# Nanobody mutations at an acidic and hydrophobic site on a Cro/CI family regulator

The site on this Cro/CI family transcriptional regulator from Halomonadaceae poses a mixed chemical problem. Glutamates, which are costly to bury without a polar partner, lie beside methionine, cysteine and aromatic side chains, on a surface formed mainly by helix and loops. All structures and binding effects described here are inferred by computation, not observed.

Target sequence: MSGHLTLKEFVAKHNQYAVAEMMGVSQGAVSQMIRANRDIRVAPDQRMECGYRFYEIRPLGKNIKAA

Starting nanobody: QVQLVESGGGSVQAGGSLRLSCAASGYTDSIRIIGWFRQAPGKEREGVAALLARDGPTYYADSVKGRFTVSLDNAKNTVYLQMNSLKPEDTALYYCAARVRSPGPGPGTTWTRYWGQGTQVTVSA

The predicted pose of the binder on its target:
């Protein structure tokens, strides 16, 4: 059920400038998210201007850890 | 700091066309995304078409691709939505919206969305 692209895959289909604008961040921030290998996904969402929303999959804190 | 005023709504028969206008004023250089949303009775507001900044790509909801065109007149700070081949399902209150980048004191960037008052489009069978 992960028809949602990763941020890296989404940037490859679009340019980084466009993705940064959709996310409301700088291009440098997008680059940093990718370099840090953050697990950011892109989902269709018609409530958004361009039809996409962005979200991050994160485990609960390190102390609770890899559950 | 950004004001948006829509116009051009009205009633039209299915198959017809309308052109909506959205005049932007205030700190318009800070607009990063501008576009159109719509809301039909009993439904959630949904994005219709958007234009990234002044030179970026356009995006469309699947339900309007090929029928609607968003465009910008930079000289007038006005965005248009040309709606062709209208269907009764397009009946809704149409809103112009602008996403504005707000400078912050921290390292991150913030943004705010501004809305117009809406203009009604009614398409009869």
């Amino acid at each position: 059920m992960s028809g949602h692209l990763t941020l890296k895959e989404f940037v490859a289909k679009h340019n980084q400038y466009a993705v940064a604008e959709m996310m409301g961040v700088s291009q440098g921030a997008v680059s940093q998210m990718i370099r840090a290998n953050r697990d950011i996904r892109v989902a269709p969402d018609q409530r958004m201007e361009c039809g996409y929303r962005f979200y991050e999959i994160r485990p609960l804190g390190k102390n609770i850890k890899a559950a | 700091q950004v004001q948006l005023v829509e116009s051009g709504g009205g009633s039209v028969q299915a198959g017809g066309s309308l052109r909506l206008s959205c005049a932007a004023s205030g700190y318009t250089d800070s607009i990063r995304i501008i576009g159109w949303f719509r809301q039909a009775p009993g439904k959630e507001r949904e994005g219709v078409a958007a234009l990234l900044a002044r030179d970026g790509p356009t995006y469309y909801a699947d339900s309007v691709k090929g029928r609607f065109t968003v465009s910008l007149d930079n000289a007038k700070n006005t965005v248009y939505l040309q709606m062709n081949s209208l269907k009764p399902e397009d009946t809704a209150l149409y809103y112009c919206a602008a996403r504005v980048r707000s400078p912050g004191p921290g390292p991150g960037t913030t943004w705010t969305r501004y809305w117009g008052q809406g203009t009604q489009v009614t398409v009869s069978a």

Numbering is sequential along each chain, not by an antibody scheme. All mutations are in the nanobody, and each design is compared with the parent sequence, the best one up to that point.

## 1. R32I, I33T and R99M

This combination is predicted to diminish binding sharply. In the parent, Arg32 of CDR1 and Arg99 of CDR3 form salt bridges with the target's Glu21 and Glu49, respectively, while Ile33 rests against target Glu49 and Cys50. No reliable binding geometry emerges, plausibly because the new side chains supply no positive charge and less nonpolar bulk at position 33.

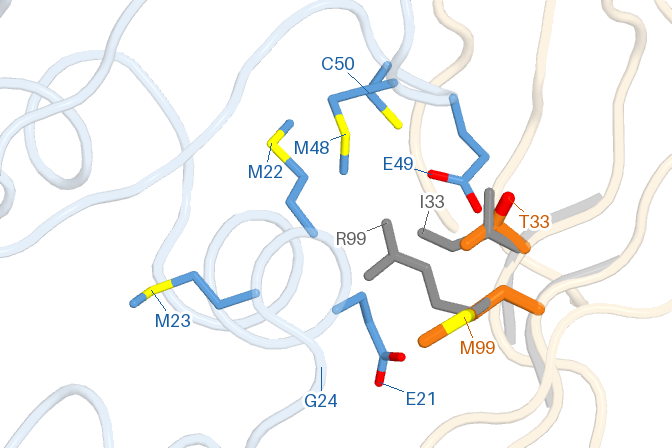
R99M and I33T are overlaid on the parent's pose near target Glu21, Met22, Glu49 and Cys50, with old side chains gray, new ones orange and target residues blue. These views use one predicted model apiece and draw its polar contacts as dashes; the text follows the consensus of the predictions, so the two can differ.

## 2. P57G, Y59H and R99Y

Predicted binding is greatly reduced. In CDR2, Pro57 only grazes the target's Ala18, whereas Tyr59 covers its Met22 and Cys50. Histidine offers a smaller, more polar cover, and tyrosine at 99 cannot reproduce the salt bridge. The complex is too uncertain to assign new contacts.

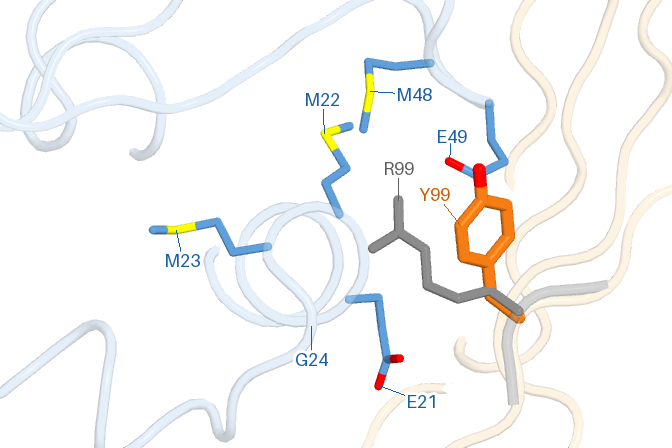
R99Y is overlaid on the parent's pose near target Glu21, Met22 and Glu49.

## 3. A50L and R113H

The pair ranks far worse. Ala50 of CDR2 sits against the target's Glu49, which also pairs with Arg113 of CDR3. Leucine may crowd that glutamate, and histidine is shorter than arginine and mostly neutral, although the model settles on no dependable arrangement.

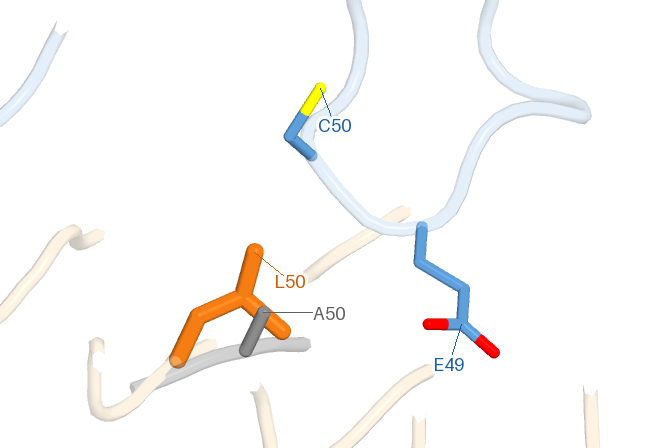
A50L is shown beside target Glu49 and Cys50.

## 4. Y59M, T109E and R113Y

The predicted effect is strongly negative, and the nanobody's placement becomes uncertain. The aromatic ring over the target's Met22 and Cys50 is lost, as is the charge opposite its Glu49. Thr109 of CDR3, which only brushes target Gly24, becomes an acid near an already acidic site.

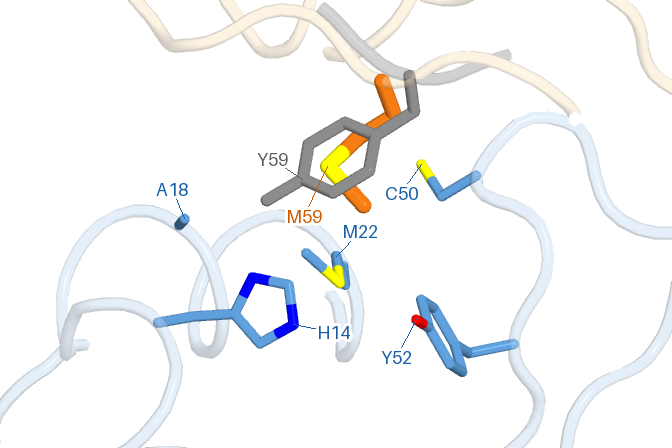
Y59M is shown with target His14, Met22, Cys50 and Tyr52.

## 5. I33F, A50S and Y59S

With these mutations, predicted binding falls steeply. All three original residues lie against the target's Glu49 or Cys50. Phenylalanine may be too bulky at 33, and the serines bring polarity, with much less surface at 59. No trustworthy complex is available to test these explanations.

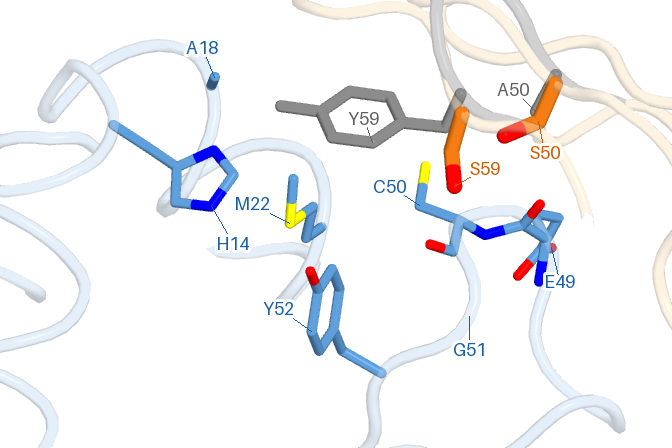
Y59S and A50S are overlaid on the parent's pose near target Met22, Glu49 and Cys50.

## 6. I33R and Y59R

This design ranks much worse and cannot be positioned reliably. Both arginines replace side chains that touch the target's Cys50. Despite the nearby glutamates, positive charge seems a poor substitute for hydrophobic contact at one or both positions.

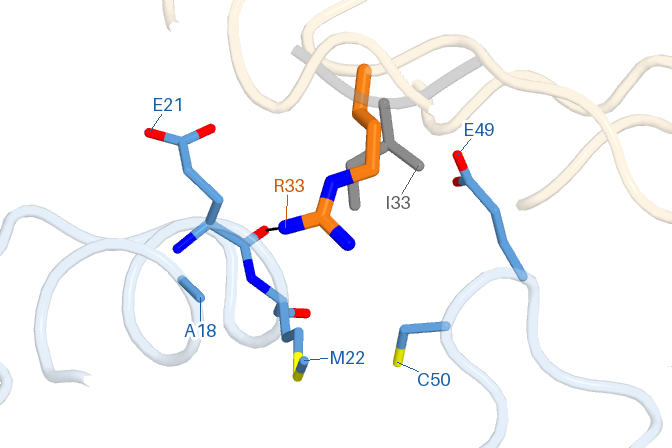
I33R is shown among target Glu21, Met22, Glu49 and Cys50.

## 7. P57I and Y59F

These mutations are predicted to boost binding, and the design becomes the parent sequence. Phe59 keeps contact with the target's Met22 and Cys50 and extends to its His14 and Tyr52, while Ile57 lightly touches target Asn15 and Ala18. Nanobody Ala50 and Arg54 gain target Cys50 and Tyr17, respectively, though Leu52 leaves target Glu21. Broader packing may explain the gain, but neither mutation can be credited alone.

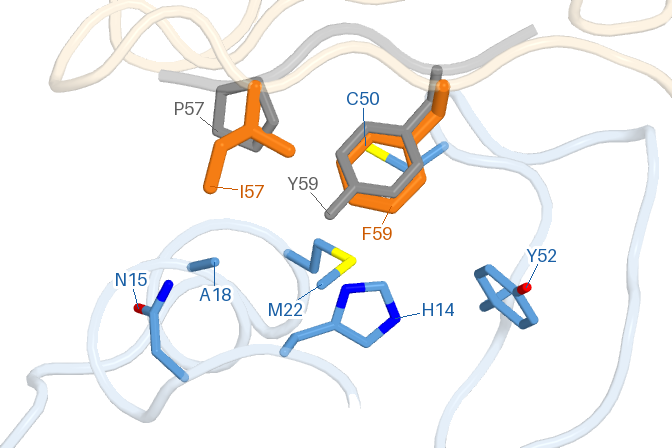
Y59F and P57I are shown with target His14, Asn15, Ala18, Met22, Cys50 and Tyr52.

## 8. L52Q and R99T

Predicted binding is heavily reduced, with no credible complex. In the parent, Leu52 of CDR2 lies on the target's Ala18, and Arg99 links its Glu49 to the backbone of its Met22. Glutamine makes the former contact polar, and threonine is too short and uncharged to replace the latter.

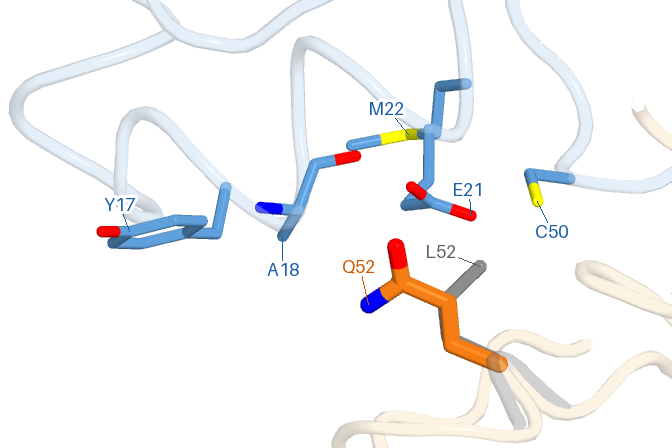
L52Q is overlaid on the parent's pose near target Ala18, Glu21 and Met22.

## 9. R32N and I57T

The predicted effect is negative and large. Asn32 hydrogen-bonds to the target's Glu21, which Arg32 lay against, and Thr57 makes no persistent target contact. Nanobody Leu52 and Arg54 also reach that glutamate. Lost charge may matter, but the contacts do not explain so large a drop.

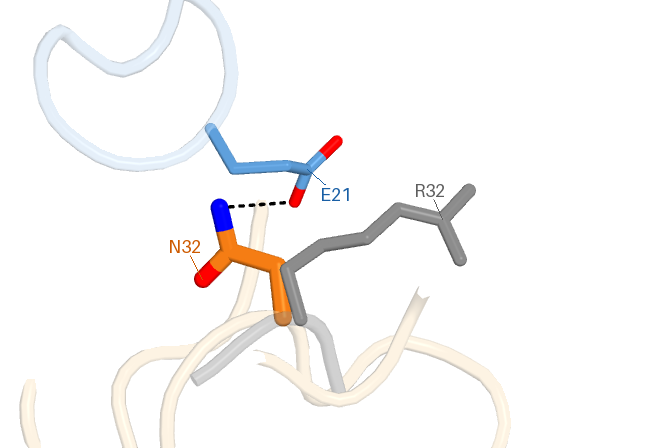
R32N is shown beside target Glu21.

## 10. A50L, D55G and F59L

This set ranks far below the parent and yields no dependable geometry. Leucine again enlarges position 50 beside the target's Glu49 and Cys50, while Leu59 lacks the flat ring that spans target His14 to Tyr52. Asp55 of CDR2 has only a glancing contact with target Asn15 to lose.

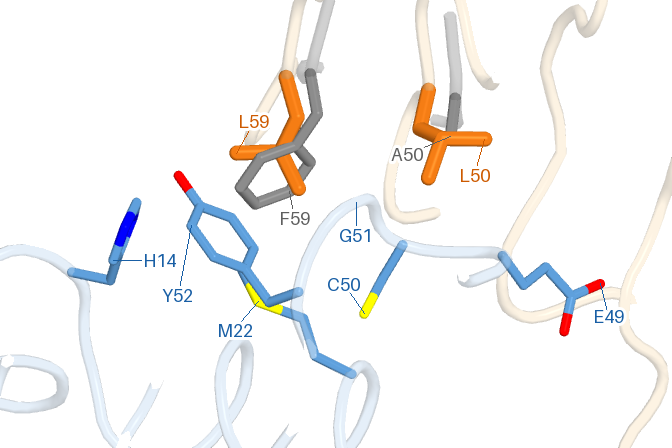
F59L and A50L are shown with target His14, Met22, Glu49, Cys50 and Tyr52.

## 11. D55L, P107G and W111H

Predicted binding is improved, and all three mutations enter the parent sequence. Leu55 settles onto the target's Tyr17 and Ala18, a surface probably better suited to a hydrocarbon than to aspartate. In CDR3, His111 sits against target Gly24, which tryptophan only skimmed, and position 107 has no lasting contact before or after.

Nanobody Leu52 regains target Glu21. Arg32 stops packing there but forms a salt bridge with it, and Arg54 leaves target Tyr17. The mutations' separate contributions are unresolved.

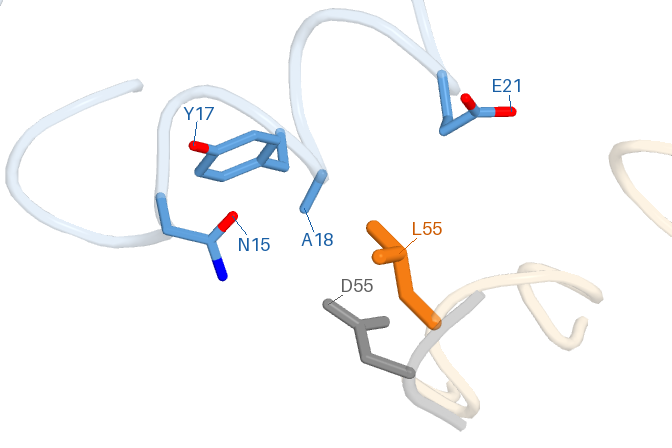
D55L is shown with target Asn15, Tyr17, Ala18 and Glu21.

## 12. R32Y and I33H

The pair is predicted to diminish binding severely. Tyrosine removes the salt bridge to the target's Glu21, and histidine puts a polar ring where isoleucine meets its Glu49 and Cys50. Either could underlie the absence of a well-defined complex.

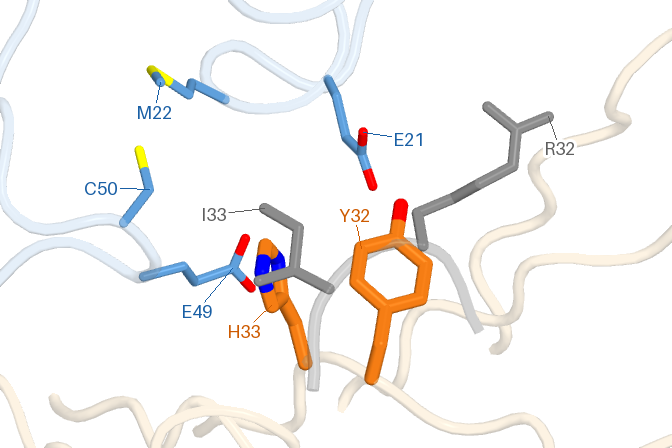
I33H and R32Y are shown with target Glu21, Met22, Glu49 and Cys50.

## 13. F59L, H111E and R113I

This design ranks far worse. Leu59 retains the target's Met22 and Cys50 but not its His14 or Tyr52, Glu111 loses target Gly24, and Ile113 merely grazes target Glu49 without a salt bridge. Nanobody Ala50 also leaves that glutamate, and Arg99 loses its backbone hydrogen bond. New contacts from nanobody Arg32, Arg54 and Leu55 to target Glu21 apparently do not compensate.

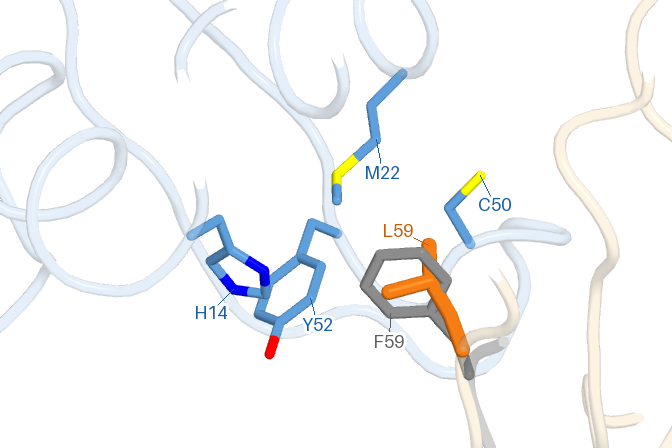
F59L is shown with target His14, Met22, Cys50 and Tyr52.

## 14. T58G and F59Y

Predicted binding is essentially unchanged, so the parent is retained. Tyr59 covers the same target residues as phenylalanine and adds a hydrogen bond to the target's His14, while nanobody Ala50 loses target Cys50. Position 58 of CDR2 makes no sustained contact in either form. The extra hydrogen bond brings no evident net benefit.

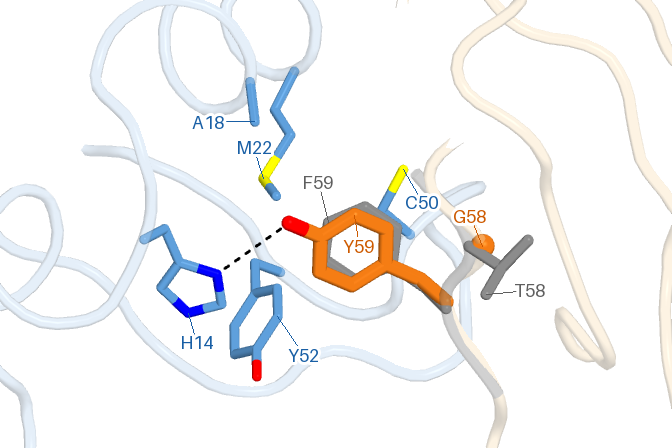
F59Y and T58G are shown with target His14, Met22, Cys50 and Tyr52.

## 15. S30G and F59Y

The predicted effect is about neutral, and the parent stays. Position 30 of CDR1 remains out of steady contact. Here Tyr59 covers only the target's Met22 and Cys50, and nanobody Ala50 again loses target Cys50. Together with design 14, this suggests that the aromatic ring matters more than its hydroxyl or its exact reach.

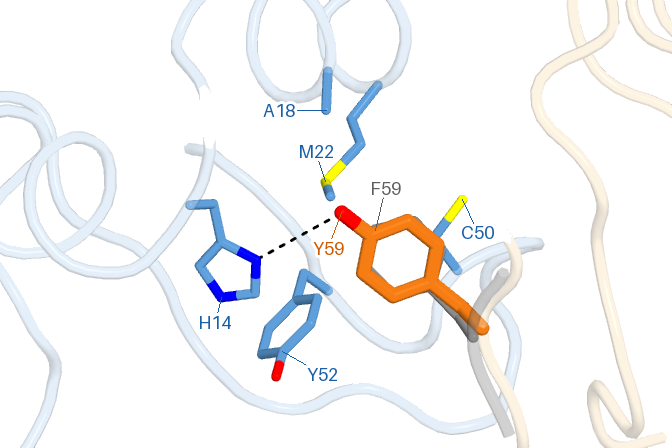
F59Y is shown with target His14, Met22, Cys50 and Tyr52.

## 16. A50N and L52F

Predicted binding is reduced. Asn50 hydrogen-bonds to the backbone of the target's Glu49 but loses its Cys50. Phe52 extends from target Ala18 and Glu21 onto Met22 and Cys50, and nanobody Arg99 gains a hydrogen bond to the target's Glu21 backbone. However, nanobody Ile33 loses target Cys50, and Phe59 loses target His14 and Tyr52. The larger side chains may displace their neighbours.

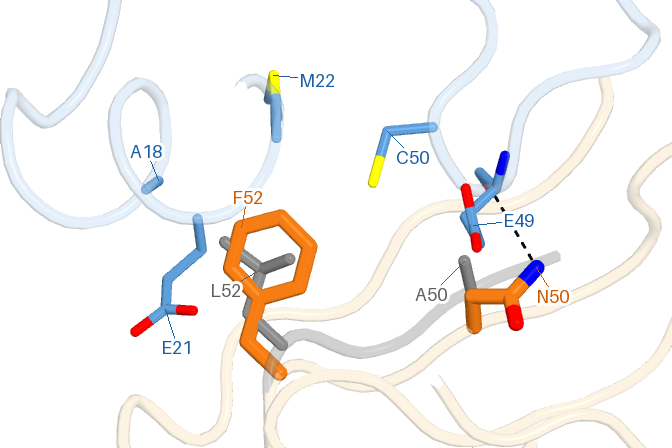
L52F and A50N are shown with target Ala18, Glu21, Met22, Glu49 and Cys50.

## 17. I33V and R99I

The predicted effect is strongly negative. The shorter Val33 no longer reaches the target's Cys50. Ile99 touches target Glu49 but provides neither the salt bridge nor the hydrogen bond to the Met22 backbone. Nanobody Arg32 trades its salt bridge for contacts with the target's Glu21 and Met22 backbone and Gly24, and Phe59 loses target His14 and Tyr52. Nonpolar contact seems unable to replace charge pairing here.

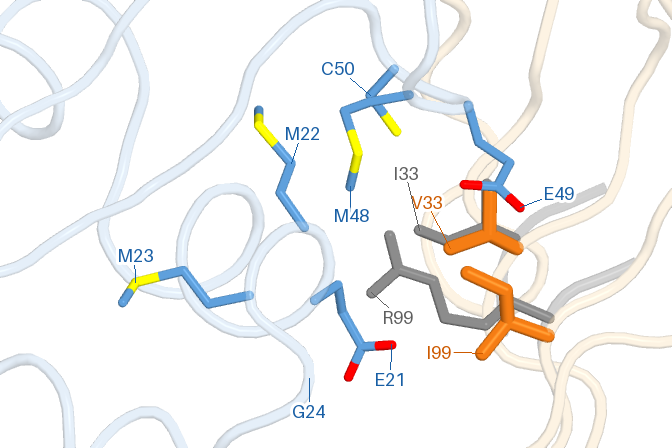
I33V and R99I are shown with target Glu21, Met22, Gly24, Glu49 and Cys50.

## The resulting nanobody

Design 11 is the best overall, carrying D55L, P57I, Y59F, P107G and W111H. It ranks far better than the starting nanobody, and its interface is modelled with confidence.

Final sequence: QVQLVESGGGSVQAGGSLRLSCAASGYTDSIRIIGWFRQAPGKEREGVAALLARLGITFYADSVKGRFTVSLDNAKNTVYLQMNSLKPEDTALYYCAARVRSPGPGGGTTHTRYWGQGTQVTVSA

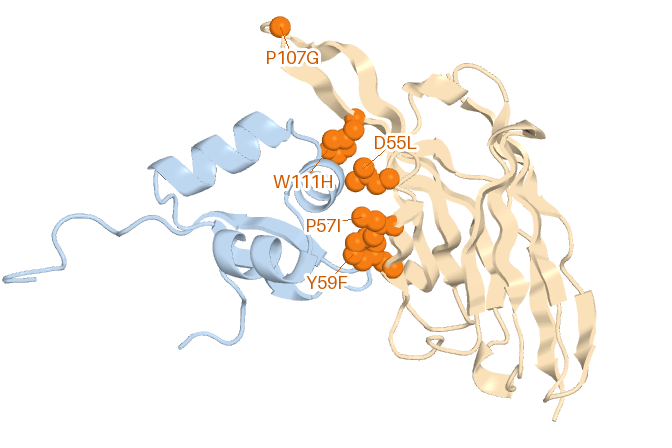
The final complex is shown with the target pale blue, the nanobody pale orange and side chains that differ from the start as orange spheres.

## What the predictions favor

The predictions favor arginines at nanobody positions 99 and 113 facing the target's Glu49, and at 32 facing its Glu21. Every design that replaces one ranks far worse, although each also carries other mutations.

Around the target's Met22 and Cys50, they favor fitted, largely nonpolar side chains: isoleucine at 33, a small alanine at 50, and phenylalanine or tyrosine at 59. Leucines at 52 and 55 cover the target helix at Tyr17, Ala18 and Glu21, and His111 meets target Gly24. In the framework, never mutated here, Phe37 lies against target Met48 and Glu49, and Gly47 forms a backbone hydrogen bond with target Gln46.

The changes to avoid, on this computed evidence, are removing those arginines, enlarging position 50, replacing Ile33 or Leu52, and putting a small, aliphatic or strongly polar residue at 59. An added hydrogen bond does not by itself signal better predicted binding.